Changing an antibody against worm profilin-2

The target is profilin-2, an actin-binding protein from Caenorhabditis elegans. Its site for this antibody lies mainly on the helices near the two ends of its chain.

Target sequence: MSGWDDYIKLLFGKSPAIKRAAIIGSDGSVWARSGDANAFRATEVELKRFAALFNDINSVPGTGADLEEIHYIVPRVEEKLIFGKKEQTGFFAAKTNQAIVIAMYEGDNAQSASVRAGVEYIAQYLASSGY

Starting antibody Fv: VH: QVQLVQSGAEVKKPGSSVKVSCKASGYTFTDYYISWVRQAPGQGLEWIGGIDAENGKTNYNAKFQGRVTITVDKSTTTAYMELSSLRSEDTAVYFCARGGVIVMPSSMDVWGQGTTVTVSS VL: DIQMTQSPSSLSASVGDRVTITCKASQSILLHFAWYQQKPGKAPKFLIYAGTLLYSGVPDRFSGSGSGTDFTLTISSLQPEDFATYFCQQGYKYIFTFGQGTKLEIK

The predicted pose of the binder on its target:
Amino acid sequence: MSGWDDYIKLLFGKSPAIKRAAIIGSDGSVWARSGDANAFRATEVELKRFAALFNDINSVPGTGADLEEIHYIVPRVEEKLIFGKKEQTGFFAAKTNQAIVIAMYEGDNAQSASVRAGVEYIAQYLASSGY
Amino acid sequence: QVQLVQSGAEVKKPGSSVKVSCKASGYTFTDYYISWVRQAPGQGLEWIGGIDAENGKTNYNAKFQGRVTITVDKSTTTAYMELSSLRSEDTAVYFCARGGVIVMPSSMDVWGQGTTVTVSS
Amino acid sequence: DIQMTQSPSSLSASVGDRVTITCKASQSILLHFAWYQQKPGKAPKFLIYAGTLLYSGVPDRFSGSGSGTDFTLTISSLQPEDFATYFCQQGYKYIFTFGQGTKLEIK
């Protein structure tokens, strides 16, 4: 069990709408991921491709994003945040200097707002710890 | 088993210095931060400063800046805290504690037994 | 300098009671926050880190909540061994500050 697993626990505690989660390096390498009933199933190849989206973030709404072999529409991005949506599911991903915090969620706009807030908070916590 | 063992009690005169040792065992010394915390009789906990055991970088409470020096010796897995220009109000129990960098960051999970320093004429 | 204010300073309670101790930081510290228990003549004992995560071996009657500036320690059903002084601690950017302590005494 890696020390990064604590960050997965903290992220789940931010919103019950979060169903799967990961902390990855900015190069797409996996630092921690949720497992068992909440298994985050993105492959290393997929995660490297996903992490690279942050290198040209303003183009991402035009292409969408893929995680766990699911294609998401990206309605908007912000400086270090990608929001993806598919029906009543989605994800938020926030980038720090060294890491990307990813949460896959289920729910409506109220749930997506709480998930975004949680993802950004954990990203700020990582950044303030030097990541 | 993770353990921090401190040097014995000290009785000092005002104006002198004290150097307390903290011997670490049961874990990879250079993966952790070491903090020093004191407690005067009947008082709360006061952080003095700490050191990254890998690179030797220190952070000090501004109150003690200029009279405290914290060091490590990687070969003996021992941290040291030296407090100079002692006054009677420096009478306290001095603790060392280790803190995580990735796991349990900004926390002090294992503590030494404490070293009583008495400053009196 | 980040100040930590605990409430209450002291508290009398009976075995079986539910108690709550709060700690407020003078600015946001995110989750750079921990709770400690200390008995007379002993080193502090680590209880909770990152605001909510229970340290290994700590009984589950202890719980923590909060983030940012406002943090709470709850003991759901006091046991005789829980009468002690409790300290909160912030560690934002590796400068650490303790609250003044909360003394929990038997009623």
């Amino acid at each position: 069990m890696s020390g990064w697993d604590d960050y997965i626990k903290l992220l789940f505690g931010k919103s019950p709408a979060i169903k799967r989660a990961a902390i990855i390096g900015s190069d797409g390498s996996v630092w921690a991921r949720s497992g068992d009933a909440n298994a985050f199933r993105a492959t290393e190849v997929e995660l490297k491709r996903f992490a690279a989206l942050f290198n040209d973030i303003n183009s991402v709404p035009g292409t969408g994003a893929d995680l766990e072999e699911i294609h998401y529409i990206v309605p908007r991005v912000e400086e270090k945040l990608i929001f993806g949506k598919k029906e009543q599911t989605g994800f938020f991903a926030a980038k720090t200097n060294q890491a990307i915090v990813i949460a896959m969620y289920e729910g409506d706009n109220a749930q997506s707002a709480s998930v975004r807030a949680g993802v950004e908070y954990i990203a700020q916590y990582l950044a303030s710890s030097g990541y | 088993q993770v353990q921090l063992v401190q040097s014995g009690a000290e009785v000092k005169k005002p104006g002198s210095s004290v150097k307390v040792s903290c011997k670490a065992s049961g874990y990879t010394f250079t993966d952790y931060y070491i903090s020093w915390v004191r407690q005067a009789p009947g008082q709360g906990l006061e952080w003095i400063g700490g050191i990254d055991a890998e690179n030797g970088k220190t952070n000090y409470n501004a109150k003690f800046q200029g009279r405290v020096t914290i060091t490590v010796d990687k070969s003996t897995t021992t941290a040291y805290m030296e407090l100079s220009s002692l006054r009677s109000e420096d009478t306290a129990v001095y603790f060392c504690a280790r803190g995580g960098v990735i796991v349990m960051p900004s926390s002090m999970d294992v503590w030494g037994q404490g070293t009583t320093v008495t400053v009196s004429s | 300098d980040i100040q930590m204010t605990q409430s209450p300073s002291s508290l009398s309670a009976s075995v079986g009671d539910r108690v709550t101790i709060t700690c407020k930081a003078s600015q946001s510290i995110l989750l750079h926050f921990a709770w400690y228990q200390q008995k007379p003549g002993k080193a502090p004992k680590f209880l909770i880190y990152a605001g909510t995560l229970l340290y290994s071996g700590v009984p589950d009657r202890f719980s923590g909540s909060g983030s940012g500036t406002d943090f709470t320690l709850t003991i759901s059903s006091l046991q005789p061994e829980d009468f002690a002084t409790y300290f909160c601690q912030q560690g934002y950017k590796y400068i650490f500050t303790f609250g003044q302590g909360t003394k929990l005494e038997i009623k």

Numbering is sequential along each chain. Every structure and binding verdict here comes from computation rather than measurement. Each step changes the baseline, the best design so far.

Q: What's the binding verdict on heavy-chain I102G with light-chain L31D? I102 rests against target G3, W4 and Y131, and L31 against target L10, Y121 and Y125.

A: Unfavorable: predicted binding is far weaker, so the baseline stays. No reliable pose emerges. A likely cost is placing charged aspartate in a hydrophobic patch, though the two changes are not separated.

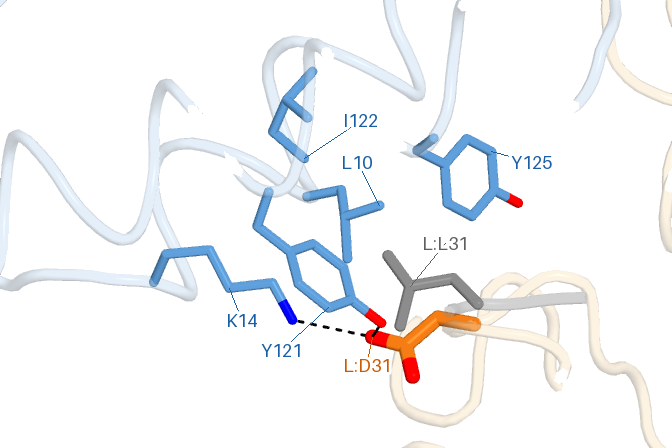
Light-chain L31D with target L10, K14, Y121, I122 and Y125; close-ups show old side chains gray, new ones orange and target residues blue. These views use one predicted model apiece and draw its polar contacts as dashes; the text goes by what most predictions agree on, which may be fewer bonds.

Q: In brief, what is the expected effect of heavy-chain V103H and P105Y with light-chain T52W and Y92H? V103 contacts target G3. P105 grazes target Y7 and Y125, T52 target L10, and Y92 target S128.

A: They are expected to diminish binding and are dropped. H103 hydrogen-bonds to target G3, Y7 and S129, and W52 covers target L10, G13 and K14. However, heavy-chain I102 leaves target W4, and light-chain H32 leaves target S129. The bulkier residues may gain contacts by displacing their neighbors.

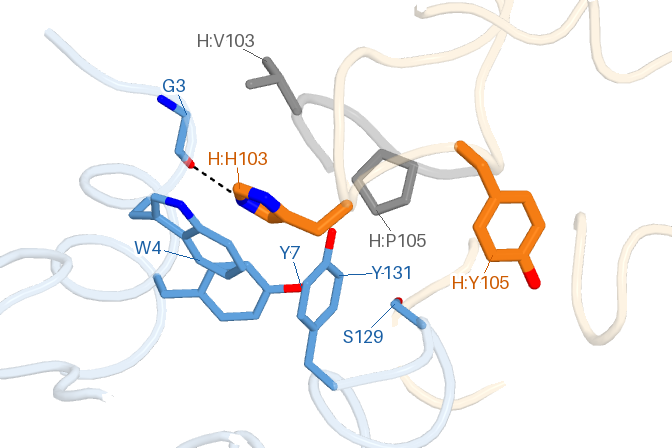
Heavy-chain V103H and P105Y with target G3, W4, Y7, S129 and Y131, the old binder overlaid on the new pose.

Q: Any penalty or bonus from light-chain L30V, Y49H, L53R and Y94H? L30 lies against target Y121, Q124 and Y125, and Y49 hydrogen-bonds to target D6. L53 contacts target D6 and L10, while Y94 brushes target S129.

A: A large predicted penalty; the baseline stands. The pose is uncertain, so contacts cannot explain it, but replacing two packing leucines may contribute.

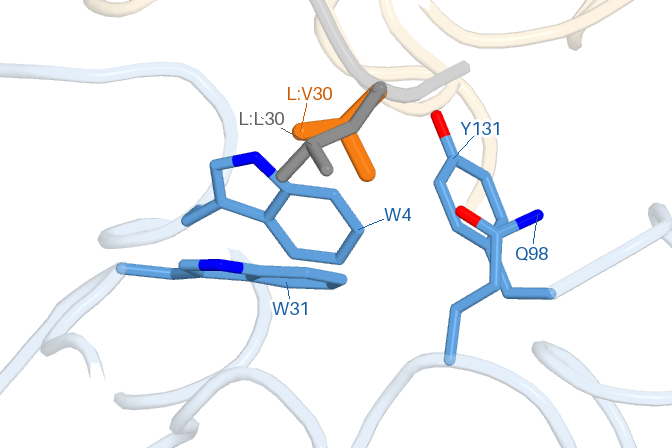
Light-chain L30V with target W4, W31, Q98 and Y131, the old binder overlaid on the new pose.

Q: Is binding gained or reduced with light-chain H32F? This CDR-L1 histidine sits against target Y125 and S129 and hydrogen-bonds to target S128.

A: Reduced, in the prediction, so histidine stays. Phenylalanine touches all three residues but cannot make the hydrogen bond, which probably explains the loss. Elsewhere, heavy-chain I102 leaves target W4, while heavy-chain V103 gains a backbone hydrogen bond to target Y7.

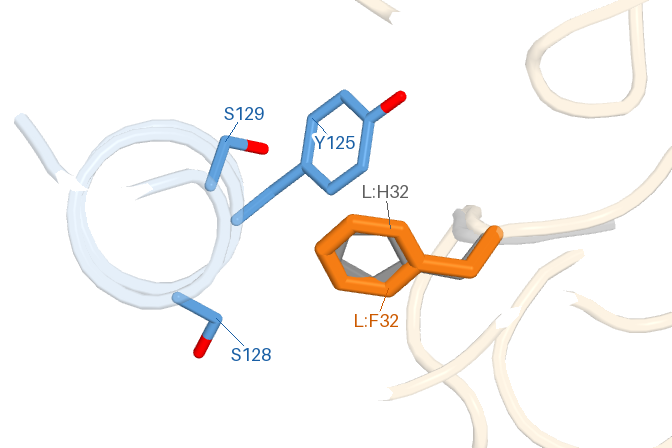
Light-chain H32F with target Y125, S128 and S129.

Q: Can I order light-chain H32M and expect to keep binding? It replaces the same histidine beside target Y125, S128 and S129.

A: No, predicted binding drops sharply, and the change is discarded. There is no dependable pose. Flexible methionine offers neither a flat ring nor a good hydrogen-bonding group, suggesting that both matter here.

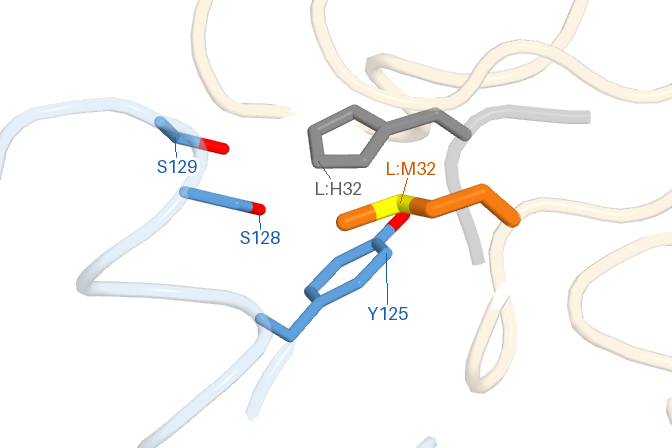
Light-chain H32M with target Y125, S128 and S129.

Q: What's the verdict on light-chain L30N, L31M, H32W and Y49K? The first three positions all contact target Y125, and Y49 hydrogen-bonds to target D6.

A: Unfavorable: modelled binding is far weaker, and the baseline stays. The antibody cannot be placed reliably. Reshaping three adjacent CDR-L1 residues plausibly spoils their fit against the helix.

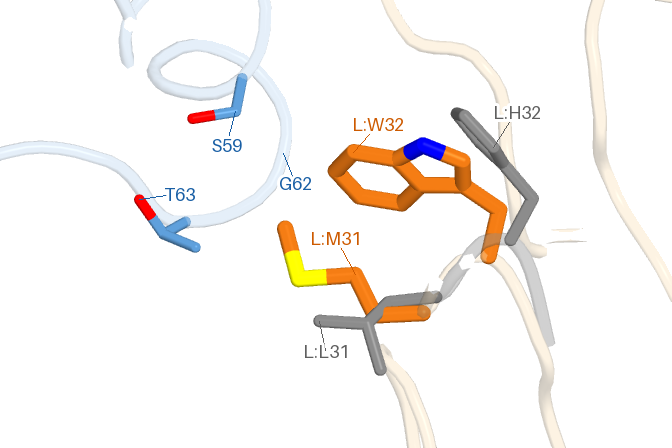
Light-chain H32W and L31M with target S59, G62 and T63, the old binder overlaid on the new pose.

Q: What effect should I expect from heavy-chain A53P and P105E with light-chain L30F and L31I? A53 has no steady contact, and P105 grazes target Y7 and Y125. Both leucines lean on target Y121 and Y125.

A: They are expected to diminish binding greatly, and none is kept. With no trustworthy pose, the cause is unclear. The tyrosine patch may need leucine's shape as well as its hydrophobicity.

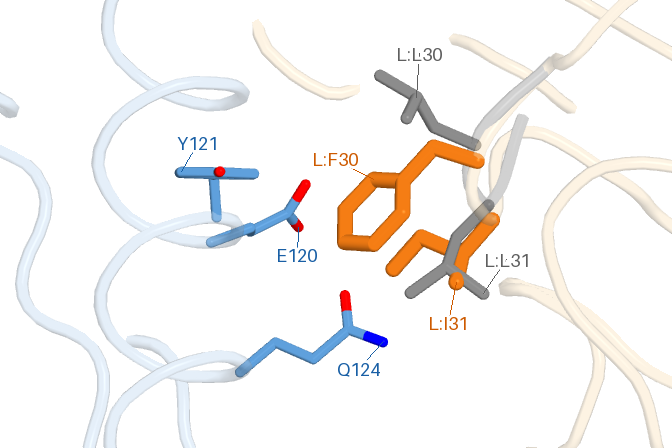
Light-chain L30F and L31I with target E120, Y121 and Q124, the old binder overlaid on the new pose.

Q: Any penalty or bonus from heavy-chain G56D, V101E, I102G and P105K? G56 has no steady contact, V101 brushes target Y131, I102 contacts target G3, W4 and Y131, and P105 grazes target Y7 and Y125.

A: Essentially neither is predicted, so the baseline stays. G102 makes only faint contact, and light-chain L30 loses target Y121. Meanwhile, K105 hydrogen-bonds to target Y131, and heavy-chain V103 moves onto target D6, L10 and Y125. Gains and losses may cancel.

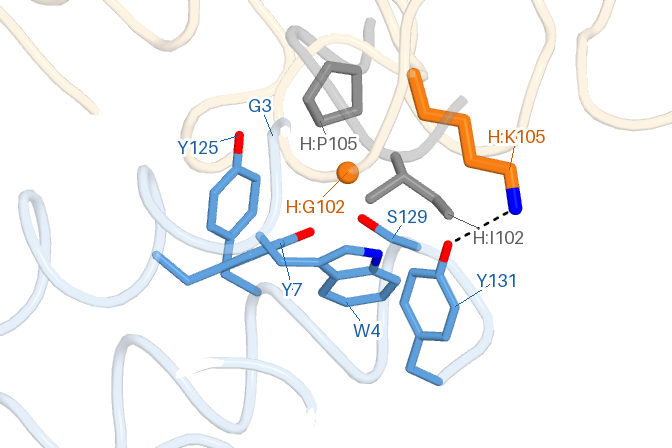
Heavy-chain I102G and P105K with target G3, W4, Y7, Y125, S129 and Y131.

Q: Is binding gained or reduced with heavy-chain V103A and light-chain Y92F? V103 contacts target G3, and Y92 skims target S128.

A: Gained, by prediction, and both enter the baseline. A103 settles against target D6 and Y7, its backbone hydrogen-bonding to target Y125, while F92 still only skims target S128. A smaller side chain may let CDR-H3 seat better, though neither change is tested alone.

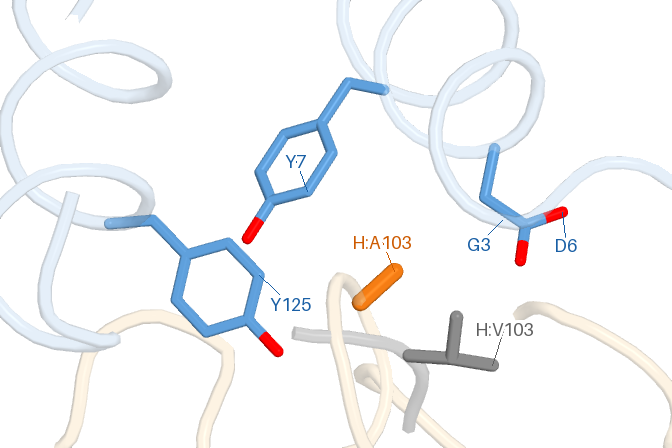
Heavy-chain V103A with target G3, D6, Y7 and Y125, the old binder overlaid on the new pose.

Q: Can I order heavy-chain Y33T, A103I and S106G with light-chain L30F and expect to keep binding? Y33 has no steady contact, A103 sits against target D6 and Y7, and S106 brushes target Y125. L30 contacts target Y121, Q124 and Y125.

A: No, computed binding drops steeply; the baseline stands. I103 contacts only target G3, as valine did, while F30 keeps leucine's contacts and adds target S128. Losing alanine's fit is a plausible cause, but the larger ring could also disturb CDR-L1.

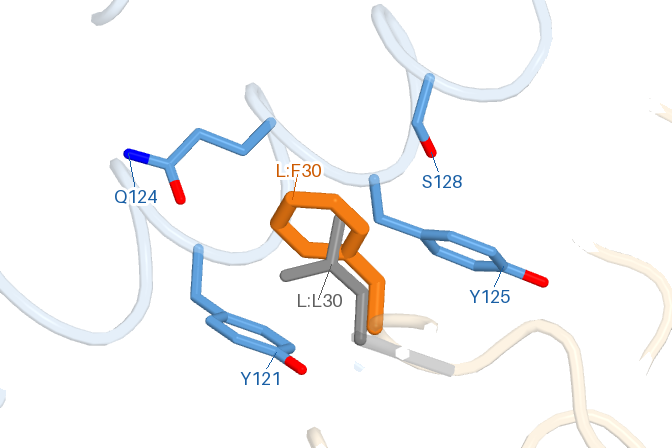
Light-chain L30F with target Y121, Q124, Y125 and S128.

Q: What's the verdict on heavy-chain P105L with light-chain H32L, A50Y and F92Y? P105 now contacts target S129, H32 hydrogen-bonds to target S128, A50 rests on target L10, and F92 skims target S128.

A: Unfavorable: predicted binding is far weaker, and all are dropped. No clear pose results. Leucine cannot supply histidine's hydrogen bond, and tyrosine may crowd target L10.

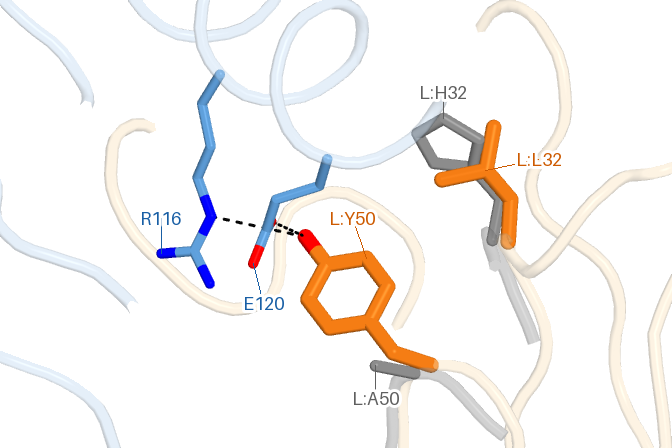
Light-chain A50Y and H32L with target R116 and E120, the old binder overlaid on the new pose.

Q: Briefly, what is the expected effect of light-chain Y49K and Y94L? Y49 touches and hydrogen-bonds to target D6, and Y94 brushes target S129.

A: They are expected to have no real effect and are not kept. K49 forms a salt bridge with target D6, while L94 has no steady contact. One polar partner for the aspartate apparently substitutes for another.

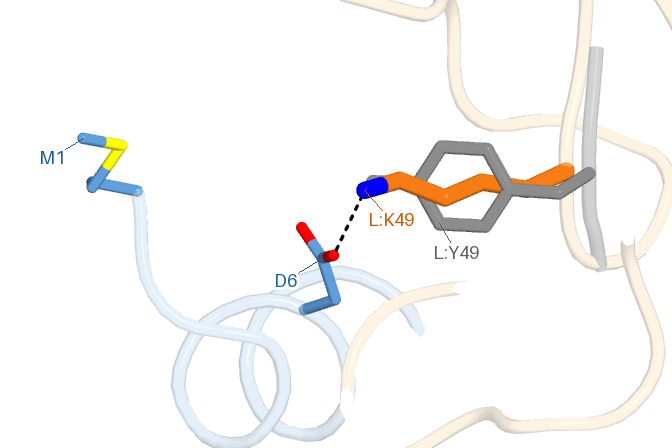
Light-chain Y49K with target M1 and D6.

Q: Any penalty or bonus from light-chain L31Y and Y49A? L31 nestles among target L10, Y121 and Y125, and Y49 hydrogen-bonds to target D6.

A: A large computed penalty, so the baseline stays. The pose is unreliable. Tyrosine may be too large for leucine's niche, and alanine has no polar group to offer the aspartate.

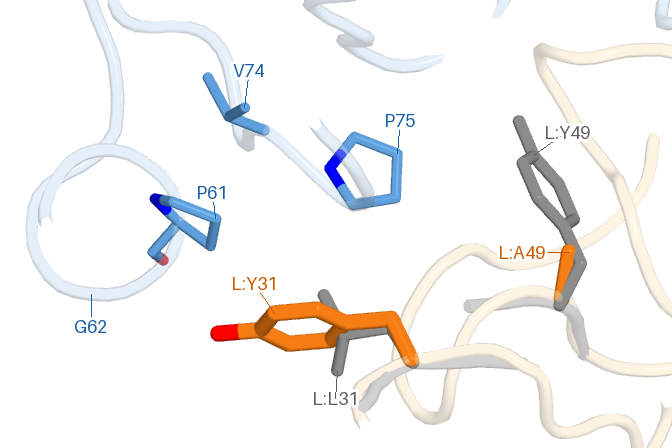
Light-chain L31Y and Y49A with target P61, G62, V74 and P75, the old binder overlaid on the new pose.

Q: Is binding gained or reduced with heavy-chain P105E alone? The proline lies against target S129.

A: A gain is predicted, and the change joins the baseline. E105 touches and hydrogen-bonds to target Y131, probably helped by a reach and polarity that proline lacks. This change also appeared in a poorly faring group, so a group's verdict need not apply to each member.

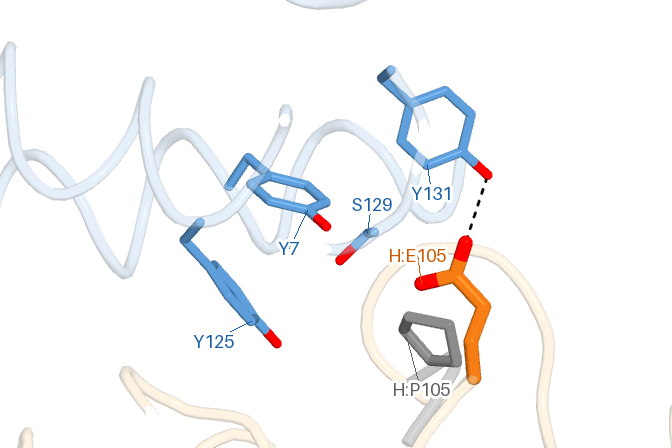
Heavy-chain P105E with target Y7, Y125, S129 and Y131.

Q: Can I order heavy-chain Y32H, E54K and M108L with light-chain Y94L and expect to keep binding? None of these positions steadily touches the target.

A: Yes, binding is predicted to improve, and all are kept. The new residues make no steady contact either, and heavy-chain I102 loses contact with target Y7. The contacts do not explain this gain.

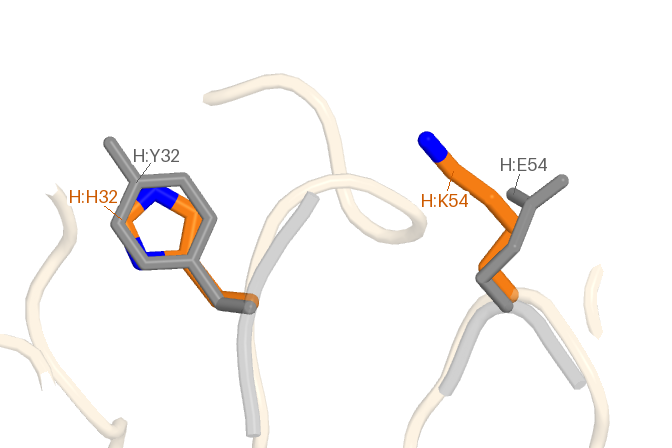
Heavy-chain Y32H and E54K, with no target residue close enough to draw.

That step gives the best design, predicted to bind far better than the start. It carries heavy-chain Y32H, E54K, V103A, P105E and M108L, plus light-chain Y92F and Y94L.

Final sequence: VH: QVQLVQSGAEVKKPGSSVKVSCKASGYTFTDHYISWVRQAPGQGLEWIGGIDAKNGKTNYNAKFQGRVTITVDKSTTTAYMELSSLRSEDTAVYFCARGGVIAMESSLDVWGQGTTVTVSS VL: DIQMTQSPSSLSASVGDRVTITCKASQSILLHFAWYQQKPGKAPKFLIYAGTLLYSGVPDRFSGSGSGTDFTLTISSLQPEDFATYFCQQGFKLIFTFGQGTKLEIK

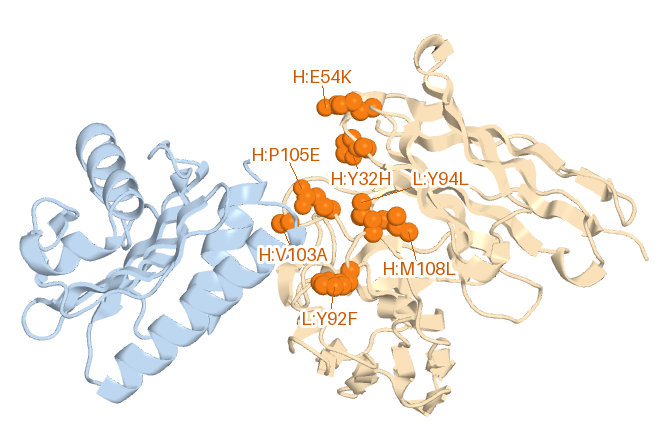
The final complex, with the target pale blue, the binder pale orange and side chains that differ from the start as orange spheres.

Against this target, the predictions favor leucines at light-chain 30 and 31 over target Y121 and Y125, and histidine at light-chain 32 to combine ring packing with a hydrogen bond to target S128. They favor keeping light-chain A50 and L53 against target L10, and a polar partner for target D6, tyrosine or lysine, at light-chain 49. In the heavy chain, they favor small alanine at 103 beside target D6 and Y7, and glutamate at 105 reaching target Y131. Heavy-chain I102 covers target G3 and W4 but appears replaceable in some settings.

The clearest thing to avoid is replacing light-chain H32. On the less certain evidence of grouped changes, the predictions also discourage reshaping light-chain 30, adding charge or bulk at light-chain 31, and enlarging light-chain 50 or heavy-chain 103.